# Shaping a minibinder against ribonuclease P protein component 4

A lone tyrosine stands among the arginines, lysines and aliphatic side chains that dominate the binding site studied here. The site is a largely helical face of ribonuclease P protein component 4 from Methanomassiliicoccales, a subunit of the enzyme that trims the 5′ ends of precursor tRNAs.

Target sequence: MKRHYGSLKENPLSRKKVPNSQVRGIARKRMEVLVSLSEKEALGGNMERAKRYMTIARRISGRNKVPMPERALYCRRCSTPLIPGLNCRVRLRNQRVGTHCLVCDAVRRTPYVKEMEERRSCRRGL

Starting minibinder, 83 residues: MSAFEKALLKVMEKLKGMSPEEKMKEMAEFMEELKGEPLSEDEKDFLDLLQDLIETPDPEEFSEALGNEMEYWGVIISRKLNQ

Modelled complex:
């Protein structure tokens, strides 16, 4: 049974249980870096490395129950980071964003949100 | 502690004060040390990531990505030690 300690108030290795919110925060930061690396590799033509980084980010997301960064544009089917004009086609139709992954031919349609419209000029900075 | 966790804690101390290029060399040794060891899926993903990152021509990018990985692994290991 745990001993009552007088001079050792805290064990440096036996801290309070690390809260899930702290783990999720760190996981989110890790995912942001991986998404950025993924996008950079795709722009540089290293599509297999780009896909691997995005795949790892998605695994972190699932394991820690942290959503992927909102700015991340990737194929849900093959995990390829999607770069409009390079490996995907993006269409705005009927207040939906249609995205066609040219790597695996998956097509996805998402609702057009106000926040995306307000950031229209920044969207191309993926 | 597993062999991965012991090696990771050791390398985390070594990395303090290292240049980005020195970190690349140290992490290459870390990967070699773990060759043949049993690894979890998370640990395998980390080693795959390291292999790709070491090949990048940008040591500053490596150092930044590594720093974020070390922060994550530090939290994960600390959590296990508190159980």
């Amino acid at each position: 049974m745990k001993r009552h300690y007088g001079s050792l108030k805290e064990n440096p290795l036996s801290r309070k249980k690390v809260p899930n919110s702290q783990v999720r925060g760190i996981a989110r930061k890790r995912m942001e870096v991986l998404v950025s690396l993924s996008e950079k590799e795709a722009l540089g033509g290293n599509m297999e490395r780009a896909k691997r980084y995005m795949t790892i980010a998605r695994r972190i997301s699932g394991r820690n129950k942290v959503p992927m960064p909102e700015r991340a544009l990737y194929c849900r089917r093959c995990s390829t980071p999607l770069i409009p004009g390079l490996n995907c086609r993006v269409r705005l139709r009927n207040q939906r964003v249609g995205t066609h992954c040219l790597v695996c031919d998956a097509v996805r349609r998402t609702p057009y949100v106000k926040e995306m419209e307000e950031r229209r000029s920044c969207r191309r900075g993926l | 502690m597993s062999a991965f966790e012991k090696a990771l804690l050791k390398v985390m101390e070594k990395l303090k004060g290292m240049s980005p290029e020195e970190k690349m060399k140290e992490m290459a040794e870390f990967m070699e040390e773990l060759k043949g060891e049993p690894l979890s899926e998370d640990e395998k993903d980390f080693l795959d990531l390291l292999q790709d990152l070491i090949e990048t021509p940008d040591p500053e990018e490596f150092s930044e990505a590594l720093g974020n990985e070390m922060e994550y692994w530090g939290v994960i290991i600390s959590r296990k030690l508190n159980q």

In the starting model, binder helix 3 lay against the target's tyrosine, Tyr53, and presented aspartates to target Arg52, Arg59 and Arg63. Binder helix 4 ran from target Lys40, past Arg30 and Lys29, to a hydrophobic patch around Ile26 and Val23.

In each trial, a script made substitutions in the best design so far, termed the reference, and the variant was ranked against it. All structures and effects on binding were computed rather than measured, and however reasonable they appear, they remain predictions.

## 1. E69Y/V75E

The E69Y/V75E variant ranked far worse than the starting design. On binder helix 4, Glu69 had packed against target Arg30 and formed a salt bridge with it, while Val75 had rested on target Val23. The variant could not be placed reliably on the target. Either the loss of a charge pair or the arrival of a carboxylate beside a hydrophobic patch could have been responsible.

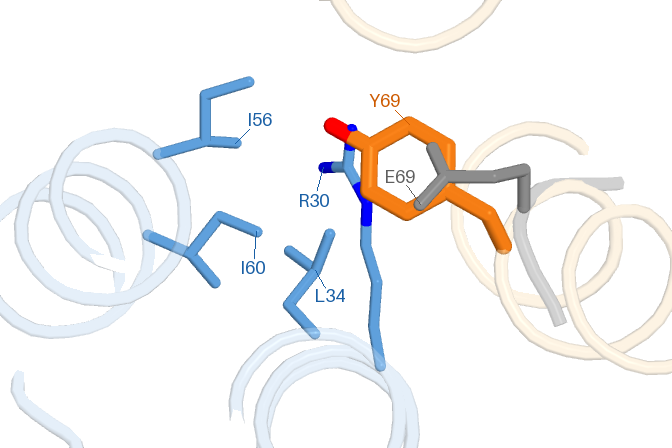
E69Y near target Arg30, Leu34, Ile56 and Ile60, with the variant overlaid on the reference pose, the old side chain in gray, the new one in orange and target residues in blue. Each close-up shows one of several predicted models, with close polar atoms joined by dashes; the text follows the consensus of the predictions, so the two can differ.

## 2. D42N/E71L

Combining D42N with E71L also gave a far worse rank. Binder Asp42, on helix 3, had paired with target Arg63, and binder Glu71, on helix 4, had paired with target Lys29 while lying against Ile26. No dependable model of the new complex emerged. Both substitutions removed negative charge opposite a basic residue, a likely cost that could not be assigned to either alone.

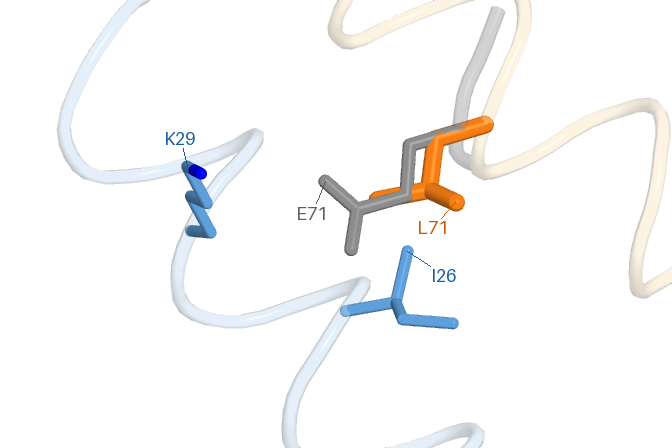
E71L beside target Ile26 and Lys29.

## 3. Y72L

With Y72L alone, the design ranked far worse. The ring of binder Tyr72 had extended from helix 4 across target Ile26, Ala27 and Arg30, and without it the binder's position became uncertain. Leucine is hydrophobic but shorter and branched, so this spot probably depended on the reach or flat surface of the tyrosine.

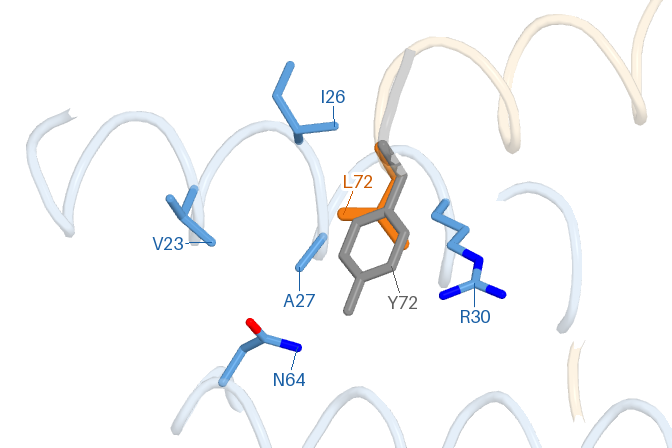
Y72L overlaid on the reference pose, among target Val23, Ile26, Ala27, Arg30 and Asn64.

## 4. L53E

L53E ranked worse than the reference. Binder Leu53, on helix 3, had only grazed target Leu37 and Tyr53, and the glutamate kept just a faint contact with the latter. Nearby, binder Asp52 lost its packing against target Tyr53, although binder Tyr72 gained a hydrogen bond to target Asn64. A charge at this partly nonpolar spot may have unsettled the fit around the target's ring.

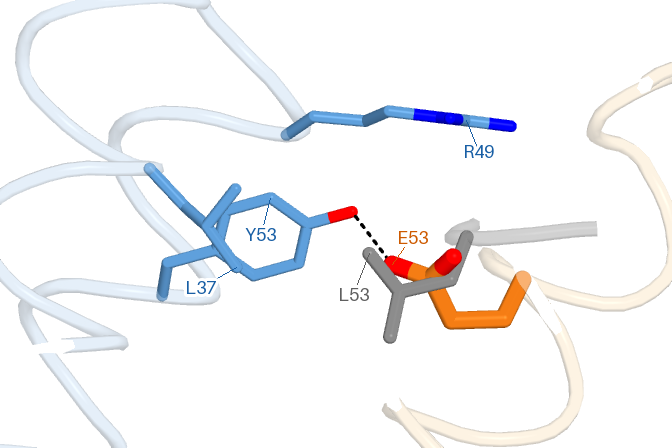
L53E with target Leu37, Arg49 and Tyr53.

## 5. E69M

The single substitution E69M ranked far worse. Methionine could in principle lie along target Arg30 as binder Glu69 had, but it could not reproduce the salt bridge, and the prediction settled on no trustworthy arrangement. With binder Val75 intact this time, the result pointed to the carboxylate at position 69.

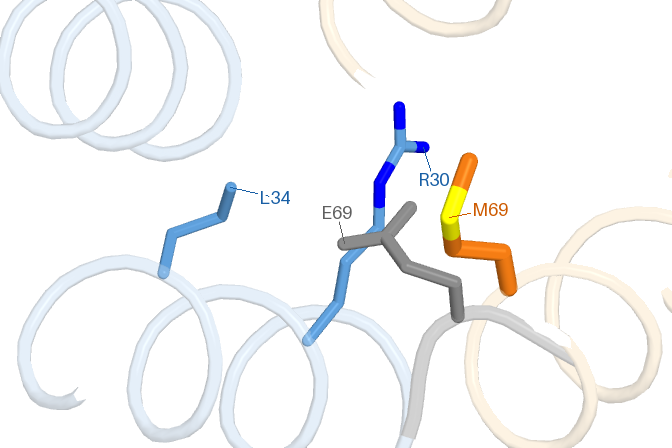
E69M next to target Arg30 and Leu34.

## 6. E71Y

A far worse rank followed E71Y. Binder Glu71 had met target Ile26 and Lys29 with a combination of packing and charge pairing. Tyrosine offered more surface for packing but no negative charge, which suggested that the pairing mattered. The variant's placement was too uncertain to establish what the ring touched.

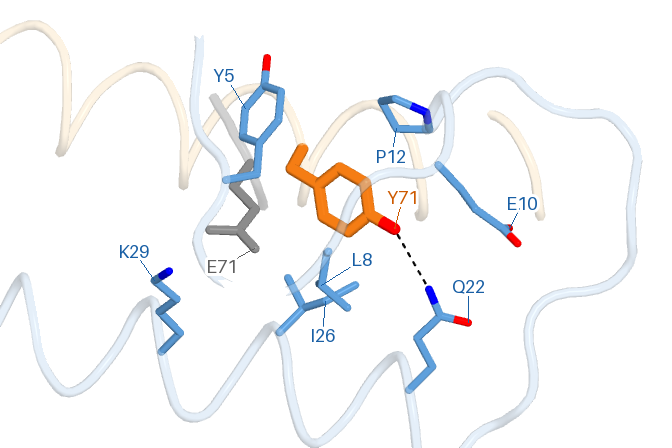
E71Y amid target residues including Tyr5, Gln22, Ile26 and Lys29.

## 7. E71W

E71W likewise ranked far worse, and it yielded no credible binding geometry. Leucine, tyrosine and tryptophan had now all appeared at binder position 71 in poorly ranked variants, although leucine came with another substitution. Their shapes differ, so their shared inability to form a salt bridge with target Lys29 was the simplest explanation.

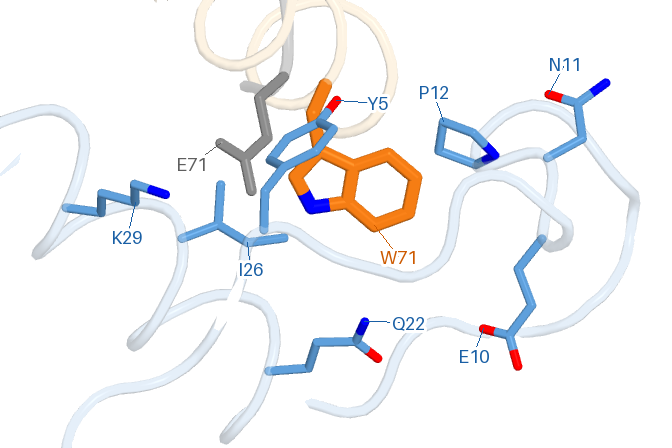
E71W with target residues including Pro12, Gln22, Ile26 and Lys29.

## 8. E55L/E61V

E55L/E61V left the rank about the same and was not carried forward. On binder helix 3, position 55 only brushed target Arg49, whether as glutamate or as leucine. On helix 4, Glu61 had packed against target Leu37 and Lys40 and formed a salt bridge with the lysine, whereas Val61 kept only a light touch on Leu37. The binder also shifted on the target. This charge pair therefore seemed more dispensable than those farther along helix 4.

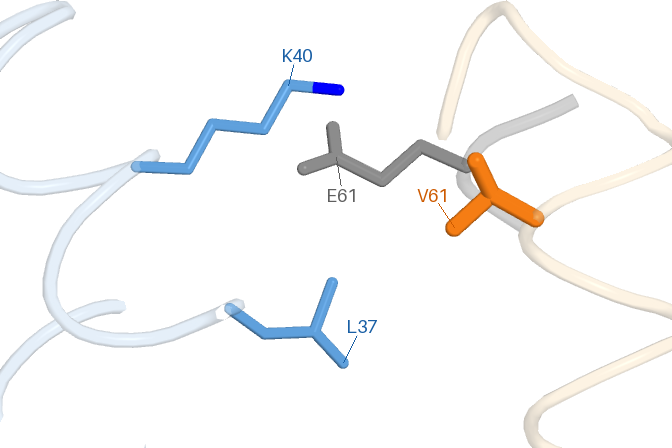
E61V opposite target Leu37 and Lys40.

## 9. D48Y/L49S

The helix 3 pair D48Y/L49S ranked worse. Binder Tyr48 packed against target Arg52, which the aspartate had scarcely reached, and binder Tyr72 gained a hydrogen bond to target Asn64. However, binder Leu49 had covered target Leu34 and Tyr53, and the small, polar serine retained only Tyr53. The lost hydrophobic packing may have outweighed the gains, though removing the charge at position 48 could also have contributed.

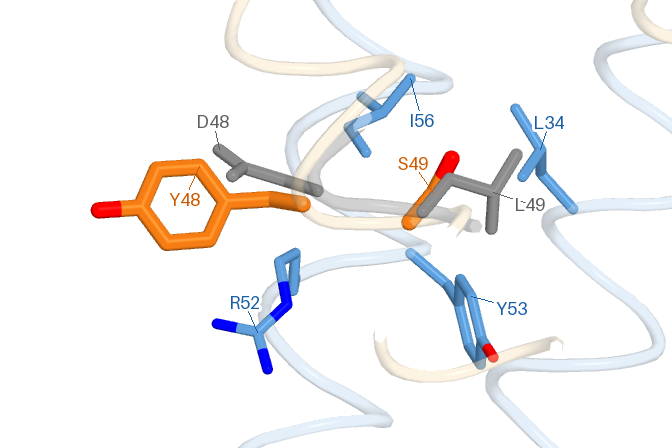
D48Y/L49S facing target Leu34, Arg52, Tyr53 and Ile56.

## 10. N68E

N68E produced a design that ranked far worse. Binder Asn68, on helix 4, had packed against target Lys29, while the glutamate variant could not be positioned with any certainty. The contacts did not explain the loss, since an acid beside a lysine would ordinarily look favorable. Complementary charge alone was evidently an insufficient guide.

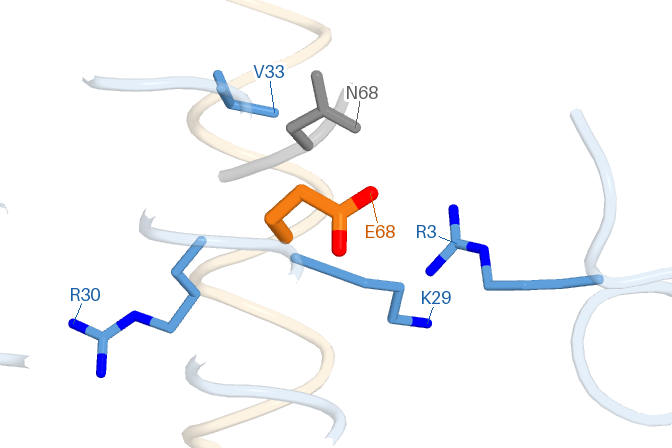
N68E near target Arg3, Lys29, Arg30 and Val33.

## 11. I76R/R79L

After I76R/R79L the rank was essentially unchanged, and the starting design remained the reference. On binder helix 4, Ile76 had skimmed target Val23, and Arg76 found no consistent partner. Binder Arg79 had packed against target Val18 and Val23 and hydrogen-bonded to Asn20, whereas Leu79 made only marginal contact with Val23. This end of the helix appeared to contribute little, unless the substitutions offset each other.

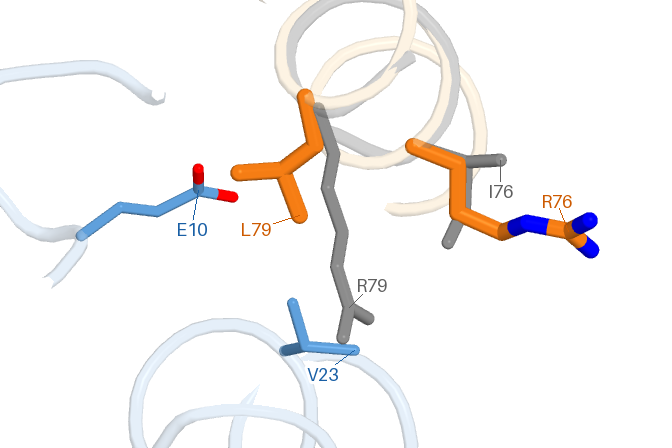
I76R/R79L near target Glu10 and Val23, with the reference binder overlaid on the variant's pose.

## 12. D52T

D52T ranked far better and became the new reference. Binder Asp52, on helix 3, had packed against target Arg49 and Tyr53 and formed a salt bridge with target Arg52. Threonine kept that packing, extended it to Arg52 and exchanged the salt bridge for a hydrogen bond. Elsewhere, new salt bridges joined binder Asp48 to target Arg59 and binder Glu55 to target Arg52, and binder Thr56 hydrogen-bonded to target Glu41.

Threonine carries a hydroxyl and a methyl group on a compact frame, which plausibly suited a niche lined by arginines and an aromatic ring. Removing a charge from this acidic helix may also have let the neighboring carboxylates find better partners.

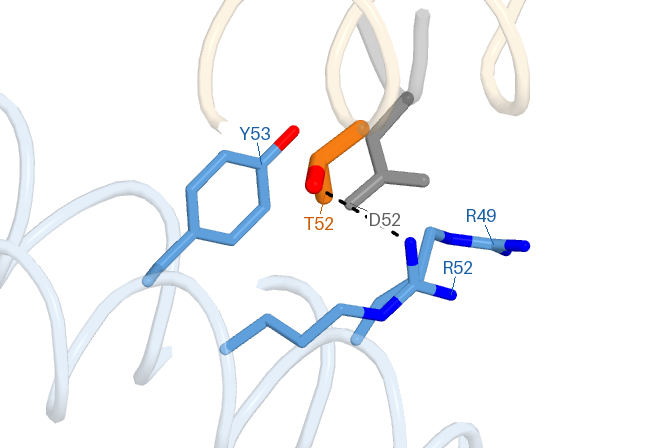
D52T among target Arg49, Arg52 and Tyr53.

## 13. D45Y

Added to the D52T design, D45Y ranked far worse. In that reference, binder Asp45 on helix 3 formed salt bridges with target Arg59 and Arg63, but tyrosine preserved only the packing against Arg59. Binder Asp42 also stopped packing against Arg63, and binder Thr56 lost a hydrogen bond to target Arg49. New packing of binder Leu49 and Glu64 against target Ile56 and Val33, respectively, apparently could not make up for the missing charge pairs.

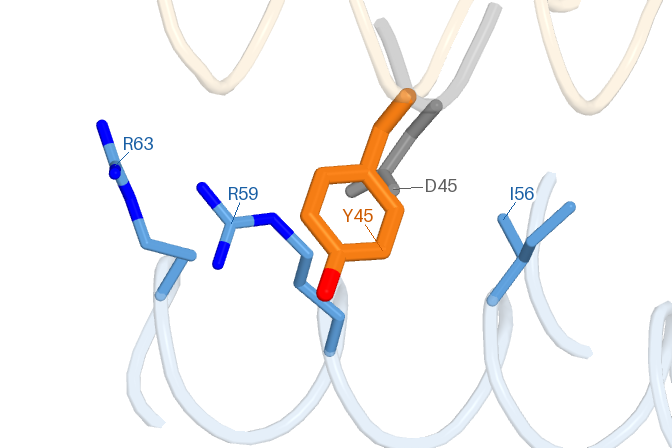
D45Y beside target Ile56, Arg59 and Arg63.

## 14. D42I/D45S

The rank was again far worse with D42I/D45S. The binder's aspartates had formed salt bridges with target Arg63 and Arg59, which Ile42 and Ser45 hardly reached. Contacts changed along helix 3 as well: binder Leu49 left target Leu34 and Tyr53 for Ile56, and binder Thr52 and Thr56 gained hydrogen bonds to target Tyr53. Taken with D45Y, this supported a need for an acid at position 45, while the role of position 42 remained unseparated.

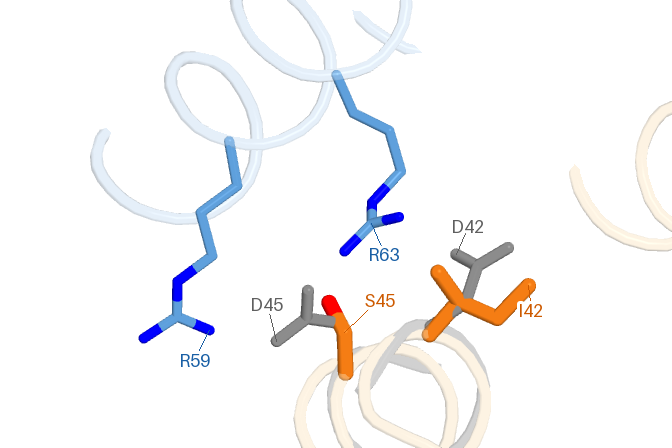
D42I/D45S near target Arg59 and Arg63, with the reference binder superposed on the variant's pose.

## 15. E69I

E69I ranked far worse than the reference, in which binder Glu69 still formed its salt bridge with target Arg30. As with tyrosine and methionine at this position, no reliable complex was predicted. The improvement on helix 3 had seemingly not relieved helix 4 of its dependence on this carboxylate.

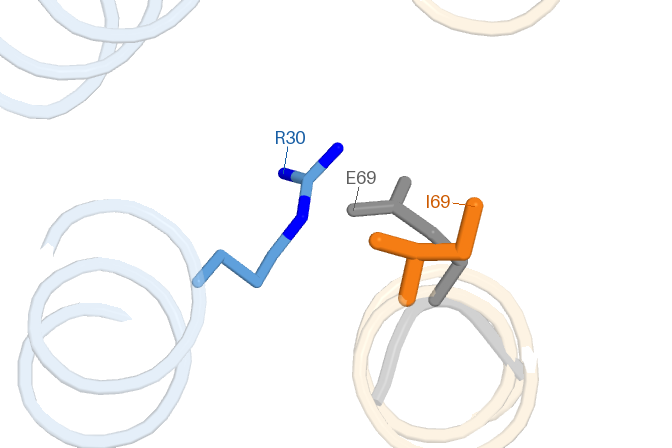
E69I opposite target Arg30, with the variant superposed on the reference pose.

## 16. E61K/V75A

The E61K/V75A variant ranked better, and both substitutions joined D52T in the reference. Binder Glu61 had paired with target Lys40 but also sat close to the like charge of target Glu41. Lysine gave up both relationships and kept the packing against target Leu37. Binder Val75 had packed against target Val18 and Ile26, whereas alanine touched these and Val23 only lightly.

On helix 3, binder Leu49 gained packing against target Ile56, and backbone hydrogen bonds linked binder Thr52 to target Tyr53 and binder Glu55 to target Arg49. Binder Thr56 lost its bond to target Glu41, and binder Tyr72 its packing against target Ile26. Relief of repulsion or a smaller side chain at position 75 may have let the binder settle more favorably, but neither substitution was tested alone.

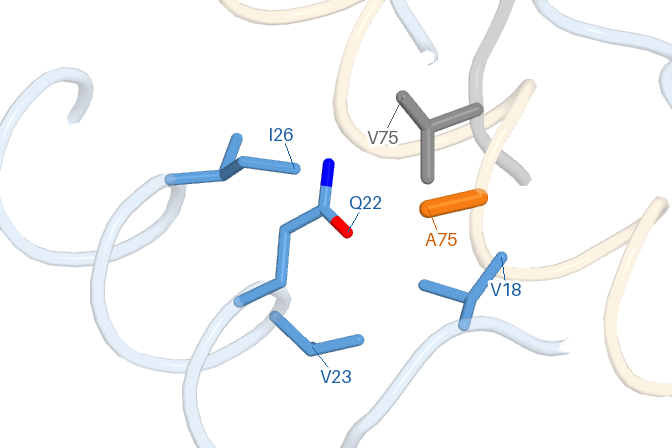
V75A with target Val18, Gln22, Val23 and Ile26.

## 17. T52Y/T56Q

T52Y/T56Q ranked far worse and was not retained. Binder Tyr52 still packed against target Arg49 and Tyr53 and reached Glu41 with a hydrogen bond, but it lost the threonine's contacts with target Arg52. In the loop after helix 3, binder Thr56 had hydrogen-bonded to target Arg49 and Tyr53, while glutamine merely grazed Arg49. The binder shifted, gaining a salt bridge from its Glu55 to target Arg49 but losing that from its Asp45 to target Arg63. The larger side chains may together have displaced helix 3.

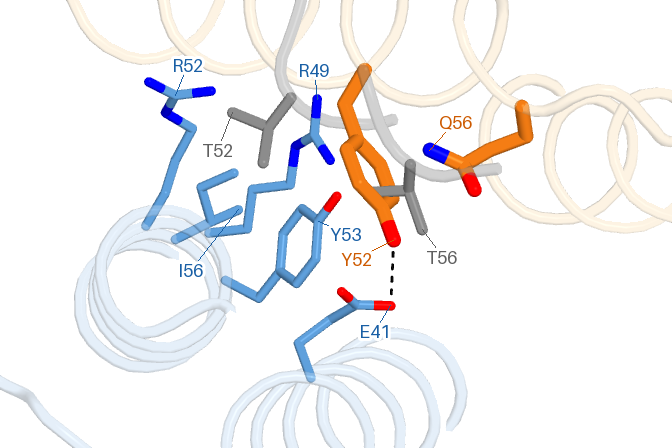
T52Y/T56Q among target Glu41, Arg49, Arg52, Tyr53 and Ile56.

## The best design and what the target favored

The best design overall carried D52T/E61K/V75A. It ranked far better than the start, and its interface was predicted with confidence.

Final sequence: MSAFEKALLKVMEKLKGMSPEEKMKEMAEFMEELKGEPLSEDEKDFLDLLQTLIETPDPEKFSEALGNEMEYWGAIISRKLNQ

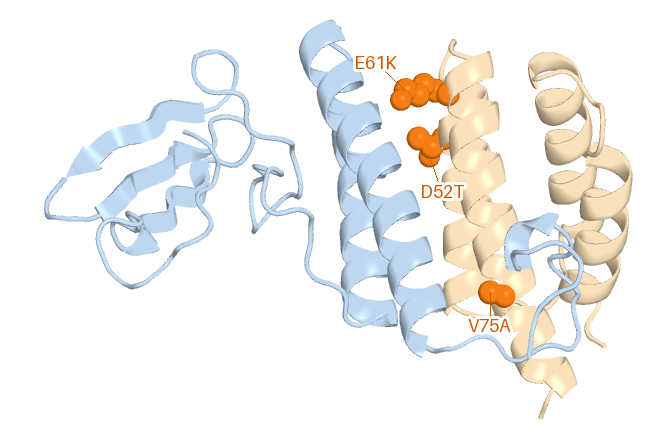
The whole final complex, with the target in pale blue, the binder in pale orange and the side chains of D52T/E61K/V75A as orange spheres.

The predictions favored acids at particular binder positions: Glu69 opposite target Arg30, Glu71 opposite target Lys29, and Asp45, probably supported by Asp42, opposite target Arg59 and Arg63. They also favored aromatic Tyr72 against target Val23 and Arg30, and neutral Asn68 beside target Lys29. Around the target's Tyr53, the preferred arrangement was a compact, hydrogen-bonding threonine at binder position 52 and a leucine at 53, with Leu49 and Thr56 supported only by paired substitutions. Binder positions 55, 61, 76 and 79 were more tolerant, and Lys61 and Ala75 were favored together.

The changes to avoid, by these predictions, were hydrophobic or aromatic replacements for the key acids, leucine in place of Tyr72, joint enlargement of positions 52 and 56, and glutamate at 53 or 68. Although the site was rich in positive charge, modelled binding was best served by a few well-placed carboxylates and a close, uncharged fit around the target's tyrosine.